The starting design is an antibody Fv set against the small subunit of exodeoxyribonuclease 7 from Clostridia.

Target: MEKKLTYEEAVAKLEQIVEQLEQGEISLEKSVELFTEGMNLIKTCNLYLNEAESKIKVLVNGEYQDLQAIQED

Starting design: VH: EVQLVESGGVLVKPGGSLKLSCAASGFTFDDYRMSWVRQTPEKRLEWVATISEGGSRTYYTDDVKGRFTVSRDNARNNLFLQMSHLRSEDTGIYYCSRYDVTTLATFWGRGTTLTVSS VL: DIQMTQSPTSLSVSVGETVTITCRISENKYINIAWYQQKEGKSPQLLVYATRNLEDGVPSRFSGSGSGTQYSLKINSLQSEDFGNYYCQHPKPTPWTFGGGTKVEIK

All structures and binding effects here are computed, and none has been tested experimentally. Numbering is sequential along each chain, and binder residues are labelled heavy or light.

Heavy CDR-H2 surrounds the target's loop residue Glu25 with hydrogen bonds, while CDR-H1 meets target Ser27 and Lys30. CDR-H3 lies against the target's helices, and the light chain covers the region around target Glu9.

## Step 1: Heavy E53S

Heavy Glu53 hydrogen-bonds to target Gln20 and rests against Ile26 and the like-charged Glu25. If E53S were made, would binding suffer?

Prediction: Yes, binding would suffer. The variant has no reliable pose, but serine may be too small to preserve the packing.

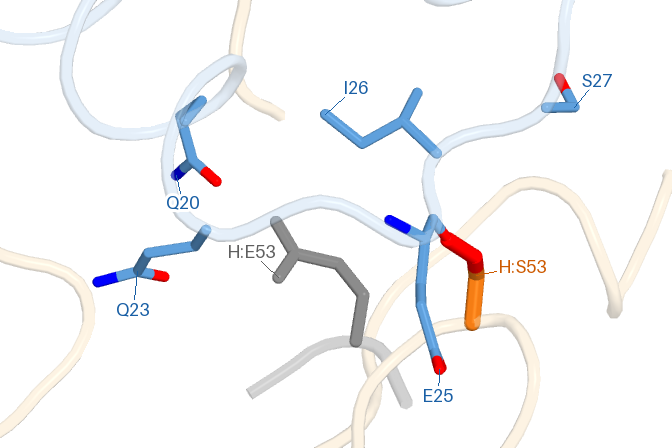
Heavy E53S near target Gln20, Glu25 and Ile26, with the old side chain gray, the new one orange and target residues blue. In every panel, a dashed line is a polar contact in that particular model; some don't hold up in repeat predictions, and the text doesn't count them.

## Step 2: Heavy T102I

Heavy Thr102 hydrogen-bonds to target Lys13 through its backbone. Is the T102I variant a poorer binder than the running best?

Prediction: No, it is a better binder and becomes the running best. Isoleucine keeps the bond and adds packing against target Glu33 and Leu34, probably burying more nonpolar helix surface.

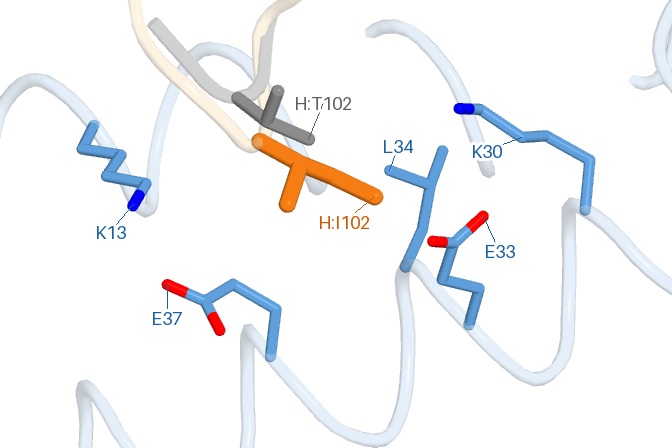
Heavy T102I beside target Lys13, Glu33 and Leu34.

## Step 3: Heavy D31Q, S56N and Y99K

Heavy Asp31, Ser56 and Tyr99 hydrogen-bond to target Ser27, Glu25 and Gln16, respectively. Any binding penalty from substituting all three?

Prediction: Yes, a large one. The pose is uncertain, though disturbing three hydrogen-bonding sites together is a plausible cause.

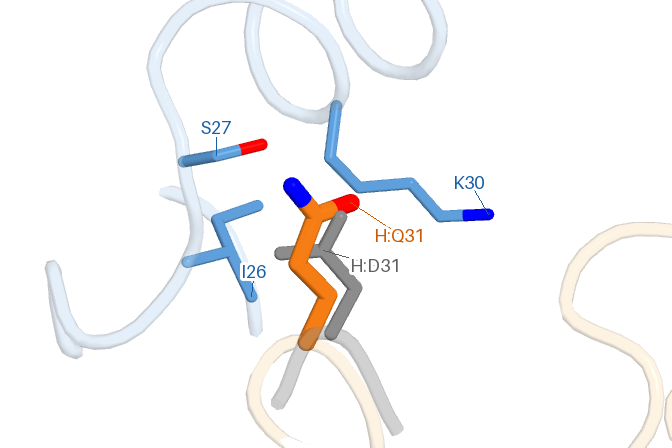
Heavy D31Q, overlaid on the earlier pose, near target Ser27 and Lys30.

## Step 4: Heavy Y99Q

Heavy Tyr99 both hydrogen-bonds to and leans on target Gln16. What does Y99Q alone do to binding?

Prediction: It greatly impairs binding. No dependable pose emerges. Glutamine can also hydrogen-bond, so the ring's reach and shape probably matter.

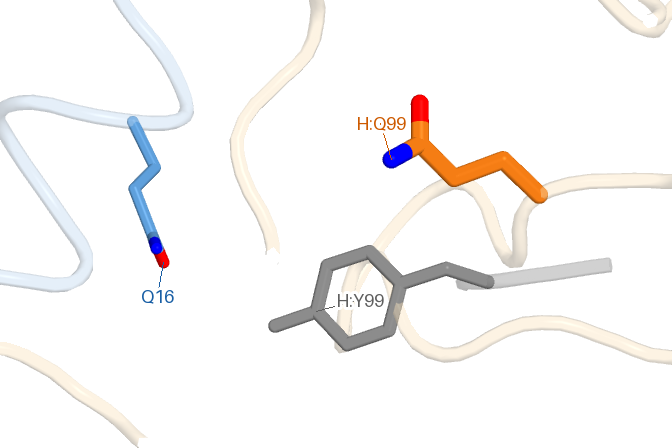
Heavy Y99Q beside target Gln16.

## Step 5: Heavy R57K and T103S, light Y30P

Heavy Arg57 touches target Gln23, heavy Thr103 has no stable contact, and light Tyr30 covers target Glu8 and Val11. Are these substitutions likely to reinforce the interaction?

Prediction: Yes, likely reinforced, and all three carry forward. Heavy Lys57 still touches target Gln23, heavy Ser103 stays unengaged, and light Pro30 keeps only target Glu8. These contacts do not explain the gain.

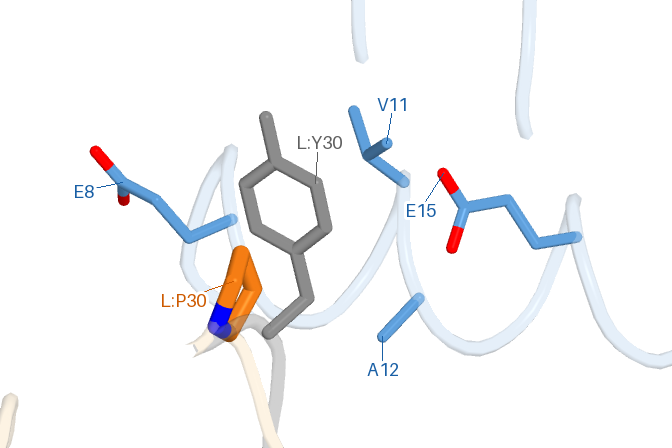
Light Y30P near target Glu8 and Val11.

## Step 6: Heavy D100S

Heavy Asp100 just grazes target Lys30. Would binding suffer with D100S?

Prediction: Yes, it would. Serine makes no lasting contact, although light Tyr49 gains a hydrogen bond to target Lys3. The loss suggests that aspartate's charge attracts the lysine even without close contact.

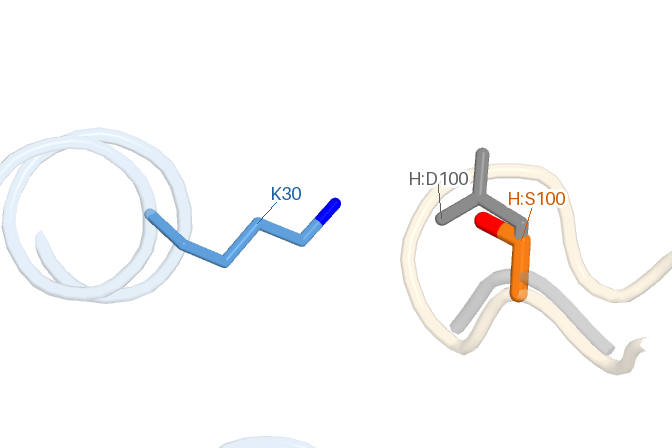
Heavy D100S near target Lys30.

## Step 7: Heavy R33K, light N32L and P95R

Heavy Arg33 brushes target Glu19, Gln20 and Gln23. Light Asn32 hydrogen-bonds to the backbone of target Glu9, and light Pro95 has no regular partner. Is this variant a poorer binder?

Prediction: No, it is better, and the new running best. Heavy Lys33 hydrogen-bonds to target Gln23, light Leu32 nestles against target Glu9, Ala12 and Lys13, and light Arg95 remains unengaged. Either the bond or the broader packing could be responsible.

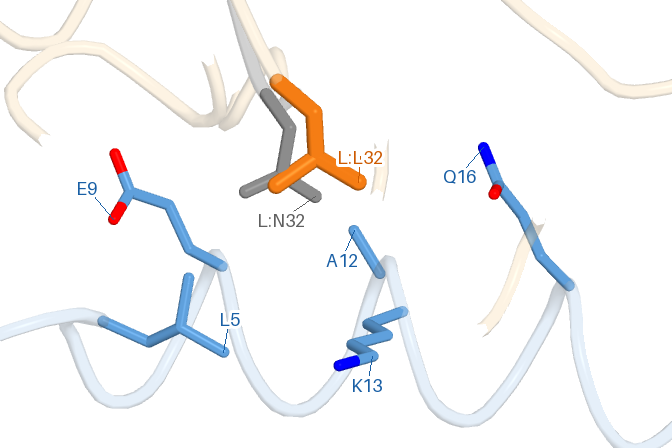
Light N32L against target Glu9, Ala12 and Lys13.

## Step 8: Heavy G54A, light T51S and R52F

The backbone of heavy Gly54 hydrogen-bonds to target Glu25. Target Glu9 takes a hydrogen bond from light Thr51 and a salt bridge from light Arg52. Any binding penalty from these substitutions?

Prediction: None, and no bonus either, so the running best stays. Heavy Ala54 and light Ser51 keep their bonds. New packing, of heavy Ala54 on target Glu25 and light Phe52 on target Thr6, may offset losing the salt bridge and heavy Gly55's bond.

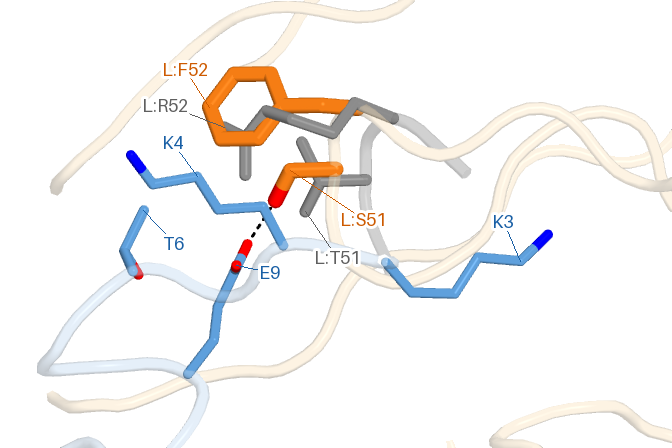
Light R52F and T51S near target Thr6 and Glu9.

## Step 9: Heavy S52A and E53T, light T94V

Heavy Ser52 and Glu53 hydrogen-bond to target Glu25 and Gln20, respectively, while light Thr94 skims target Glu19. Is the interaction likely to be reinforced?

Prediction: No, likely left as is, and nothing carries forward. Heavy Ala52 and light Val94 lack stable contacts, and heavy Gly55 loses its bond. Heavy Thr53 may compensate: it removes a repelling charge, bonds to target Glu25's backbone and still touches Ile26.

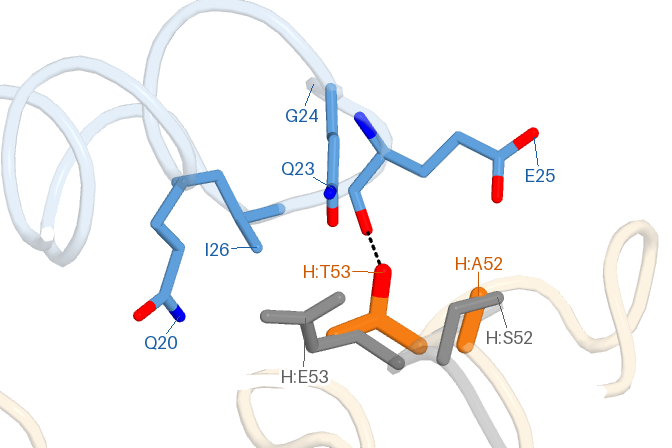
Heavy E53T and S52A around target Glu25 and Ile26.

## Step 10: Light P30L, Y49R and T94S

Light Pro30 touches target Glu8, light Tyr49 has no consistent contact, and light Thr94 grazes target Glu19. If these substitutions were made, would binding suffer?

Prediction: No, it would hold steady, and the running best stays. Light Leu30 adds target Val11, and light Ser94 hydrogen-bonds to target Glu19. Repulsion between light Arg49 and target Lys3 may cancel those gains.

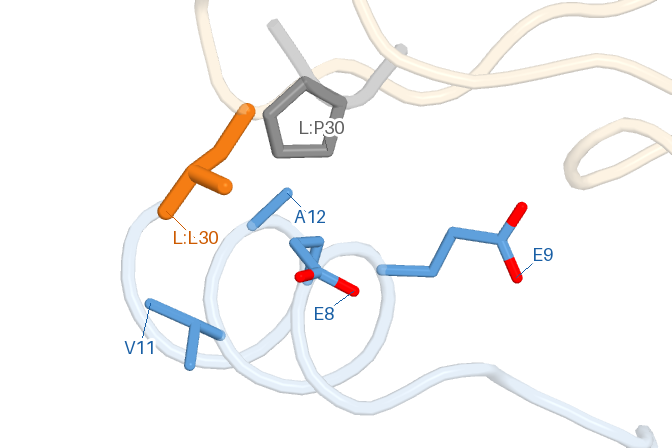
Light P30L near target Glu8 and Val11.

## Step 11: Heavy I102T and S103T, light P30F

Heavy Ile102 lies against target Glu33 and Leu34, heavy Ser103 is unengaged, and light Pro30 meets target Glu8. Is this variant a poorer binder?

Prediction: Yes, far poorer, with no trustworthy pose. Undoing step 2 probably contributes, though the other substitutions may share the cost.

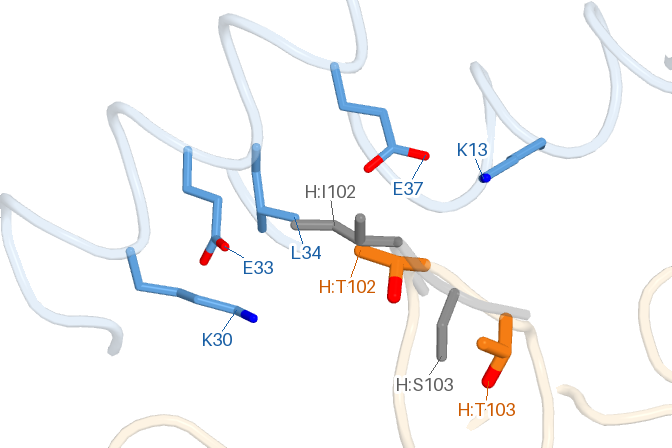
Heavy I102T and S103T near target Glu33 and Leu34.

## Step 12: Heavy L104Y, light L32H and T51H

Heavy Leu104 and light Leu32 both contact target Lys13, and light Thr51 hydrogen-bonds to target Glu9. Any binding penalty here?

Prediction: Yes, a large penalty. The variant cannot be placed reliably, but three rings may crowd this stretch of helix.

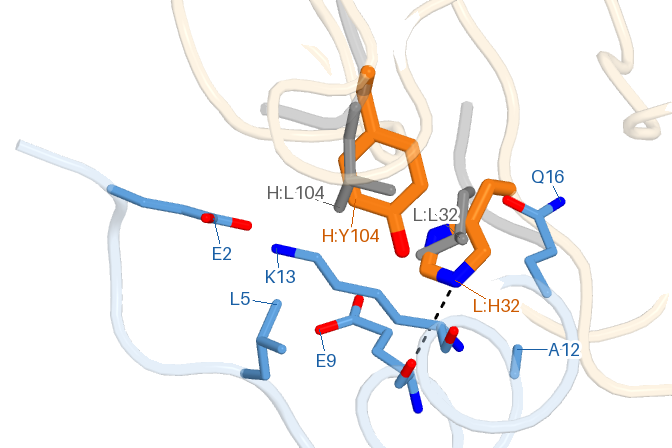
Light L32H and heavy L104Y near target Glu9, Ala12 and Lys13.

## Step 13: Heavy S52H, K57H and Y99L

Heavy Ser52 bonds to target Glu25, heavy Lys57 brushes target Gln23 and Glu25, and heavy Tyr99 holds target Gln16. What do these substitutions do to binding?

Prediction: They severely impair it. The pose is unresolved. Losing the tyrosine could be enough, as in step 4, but the histidines may also hurt.

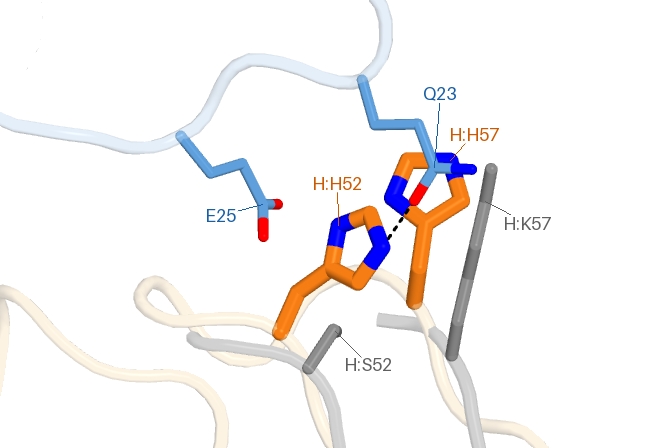
Heavy S52H and K57H near target Gln23 and Glu25.

## Step 14: Heavy S56T

Heavy Ser56 hydrogen-bonds to target Glu25. Is S56T likely to reinforce the interaction?

Prediction: No, likely left as is, so serine stays. Threonine keeps the bond and adds packing on the same glutamate, suggesting that the extra methyl fits but offers little.

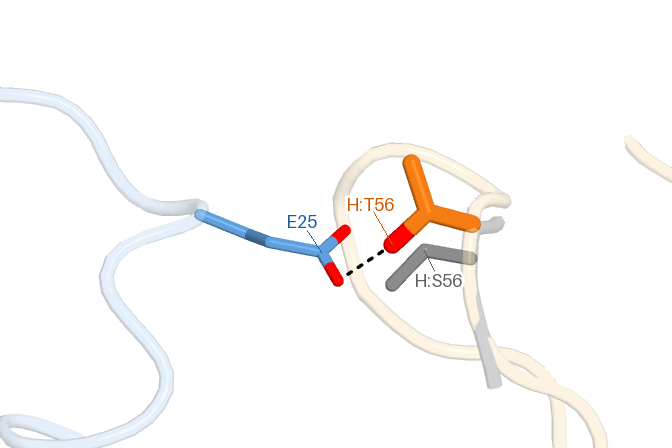
Heavy S56T beside target Glu25.

## Step 15: Heavy A105I, light I31A and Y49F

Heavy Ala105 and light Tyr49, a framework residue, lack stable contacts, while light Ile31 skims target Glu9. Would binding suffer with these substitutions?

Prediction: No, it would actually improve, and all three carry forward. Light Phe49 and Asn53 settle against target Lys3, and heavy Val101 shifts from target Ile17 to Gln20. Heavy Ile105 and light Ala31 gain no contacts. A ring against lysine's hydrocarbon stem may help, but its share is not isolated.

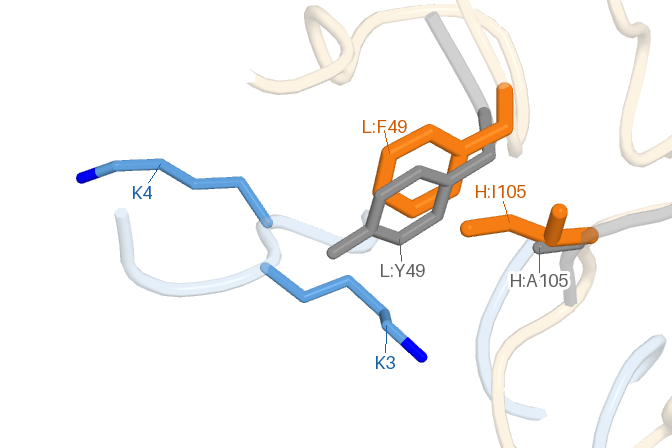
Light Y49F and heavy A105I with target Lys3 and Lys4.

## Step 16: Heavy D31N, G55S and D100N

Heavy Asp31 contacts target Ser27 and Lys30, heavy Gly55's backbone bonds to target Glu25, and heavy Asp100 now forms a salt bridge with target Lys30. Is this variant a poorer binder?

Prediction: Yes, much poorer, with no convincing pose. Removing two negative charges beside the lysine is a likely cause, and replacing glycine may also strain CDR-H2.

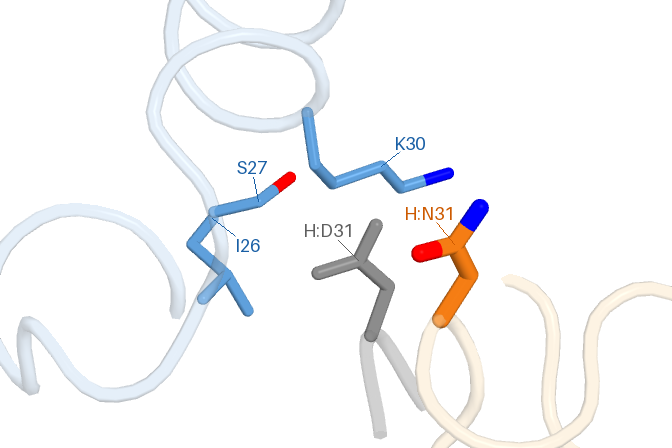
Heavy D31N, overlaid on the earlier pose, near target Ser27 and Lys30.

## Step 17: Light F49H, R52D and P93G

Light Phe49 rests on target Lys3, light Arg52 pairs with target Glu9, and light Pro93 meets target Gln16 and Glu19. Any binding penalty from replacing them?

Prediction: Yes, a penalty. Light His49 disengages, light Asp52 trades the salt bridge for contact with target Lys3, and light Gly93 only grazes target Glu19. Lost packing and charge pairing may both contribute.

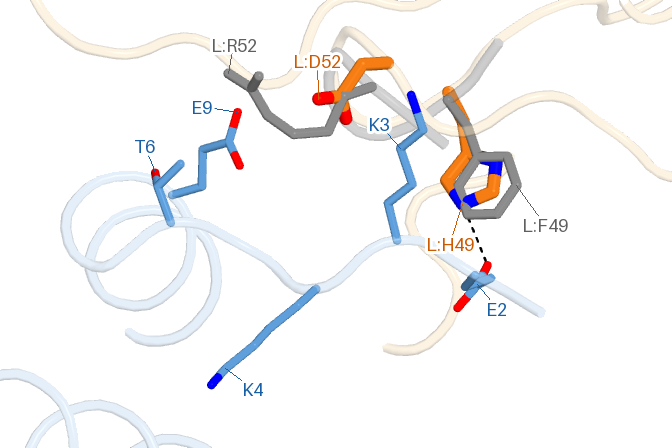
Light R52D and F49H near target Lys3 and Glu9.

## What this target wants

The overall best combines steps 2, 5, 7 and 15. It has a confidently modelled interface and is predicted to bind far better than the start.

Final design: VH: EVQLVESGGVLVKPGGSLKLSCAASGFTFDDYKMSWVRQTPEKRLEWVATISEGGSKTYYTDDVKGRFTVSRDNARNNLFLQMSHLRSEDTGIYYCSRYDVISLITFWGRGTTLTVSS VL: DIQMTQSPTSLSVSVGETVTITCRISENKPALIAWYQQKEGKSPQLLVFATRNLEDGVPSRFSGSGSGTQYSLKINSLQSEDFGNYYCQHPKPTRWTFGGGTKVEIK

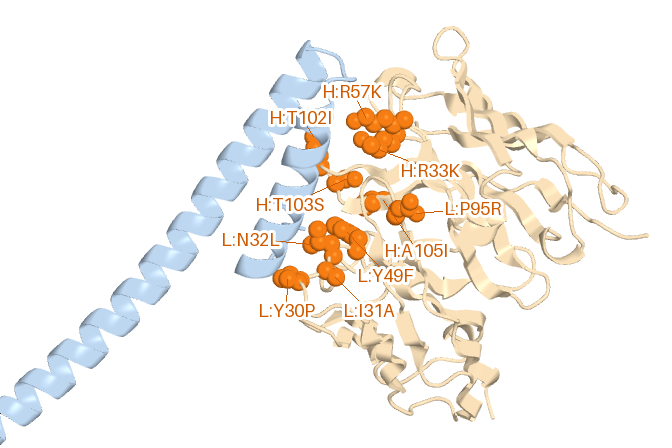
The final complex, with the target pale blue, the binder pale orange and changed side chains as orange spheres.

The predictions most clearly favor three CDR-H3 side chains: aromatic heavy Tyr99 against target Gln16, acidic heavy Asp100 beside target Lys30, and nonpolar heavy Ile102 on target Glu33 and Leu34.

Around target Glu25, they favor a hydrogen-bonding CDR-H2, accepting serine or threonine at heavy 56. Heavy 53 seems to need enough bulk to reach target Ile26, which argues against serine there.

Grouped substitutions give more tentative support to heavy Asp31 at target Ser27, heavy Lys33 at target Gln23, light Leu32 and heavy Leu104 at target Lys13, and light Phe49 at target Lys3. The predictions weigh against replacing heavy Tyr99, neutralizing the acids near target Lys30, or crowding rings around target Glu9 and Lys13.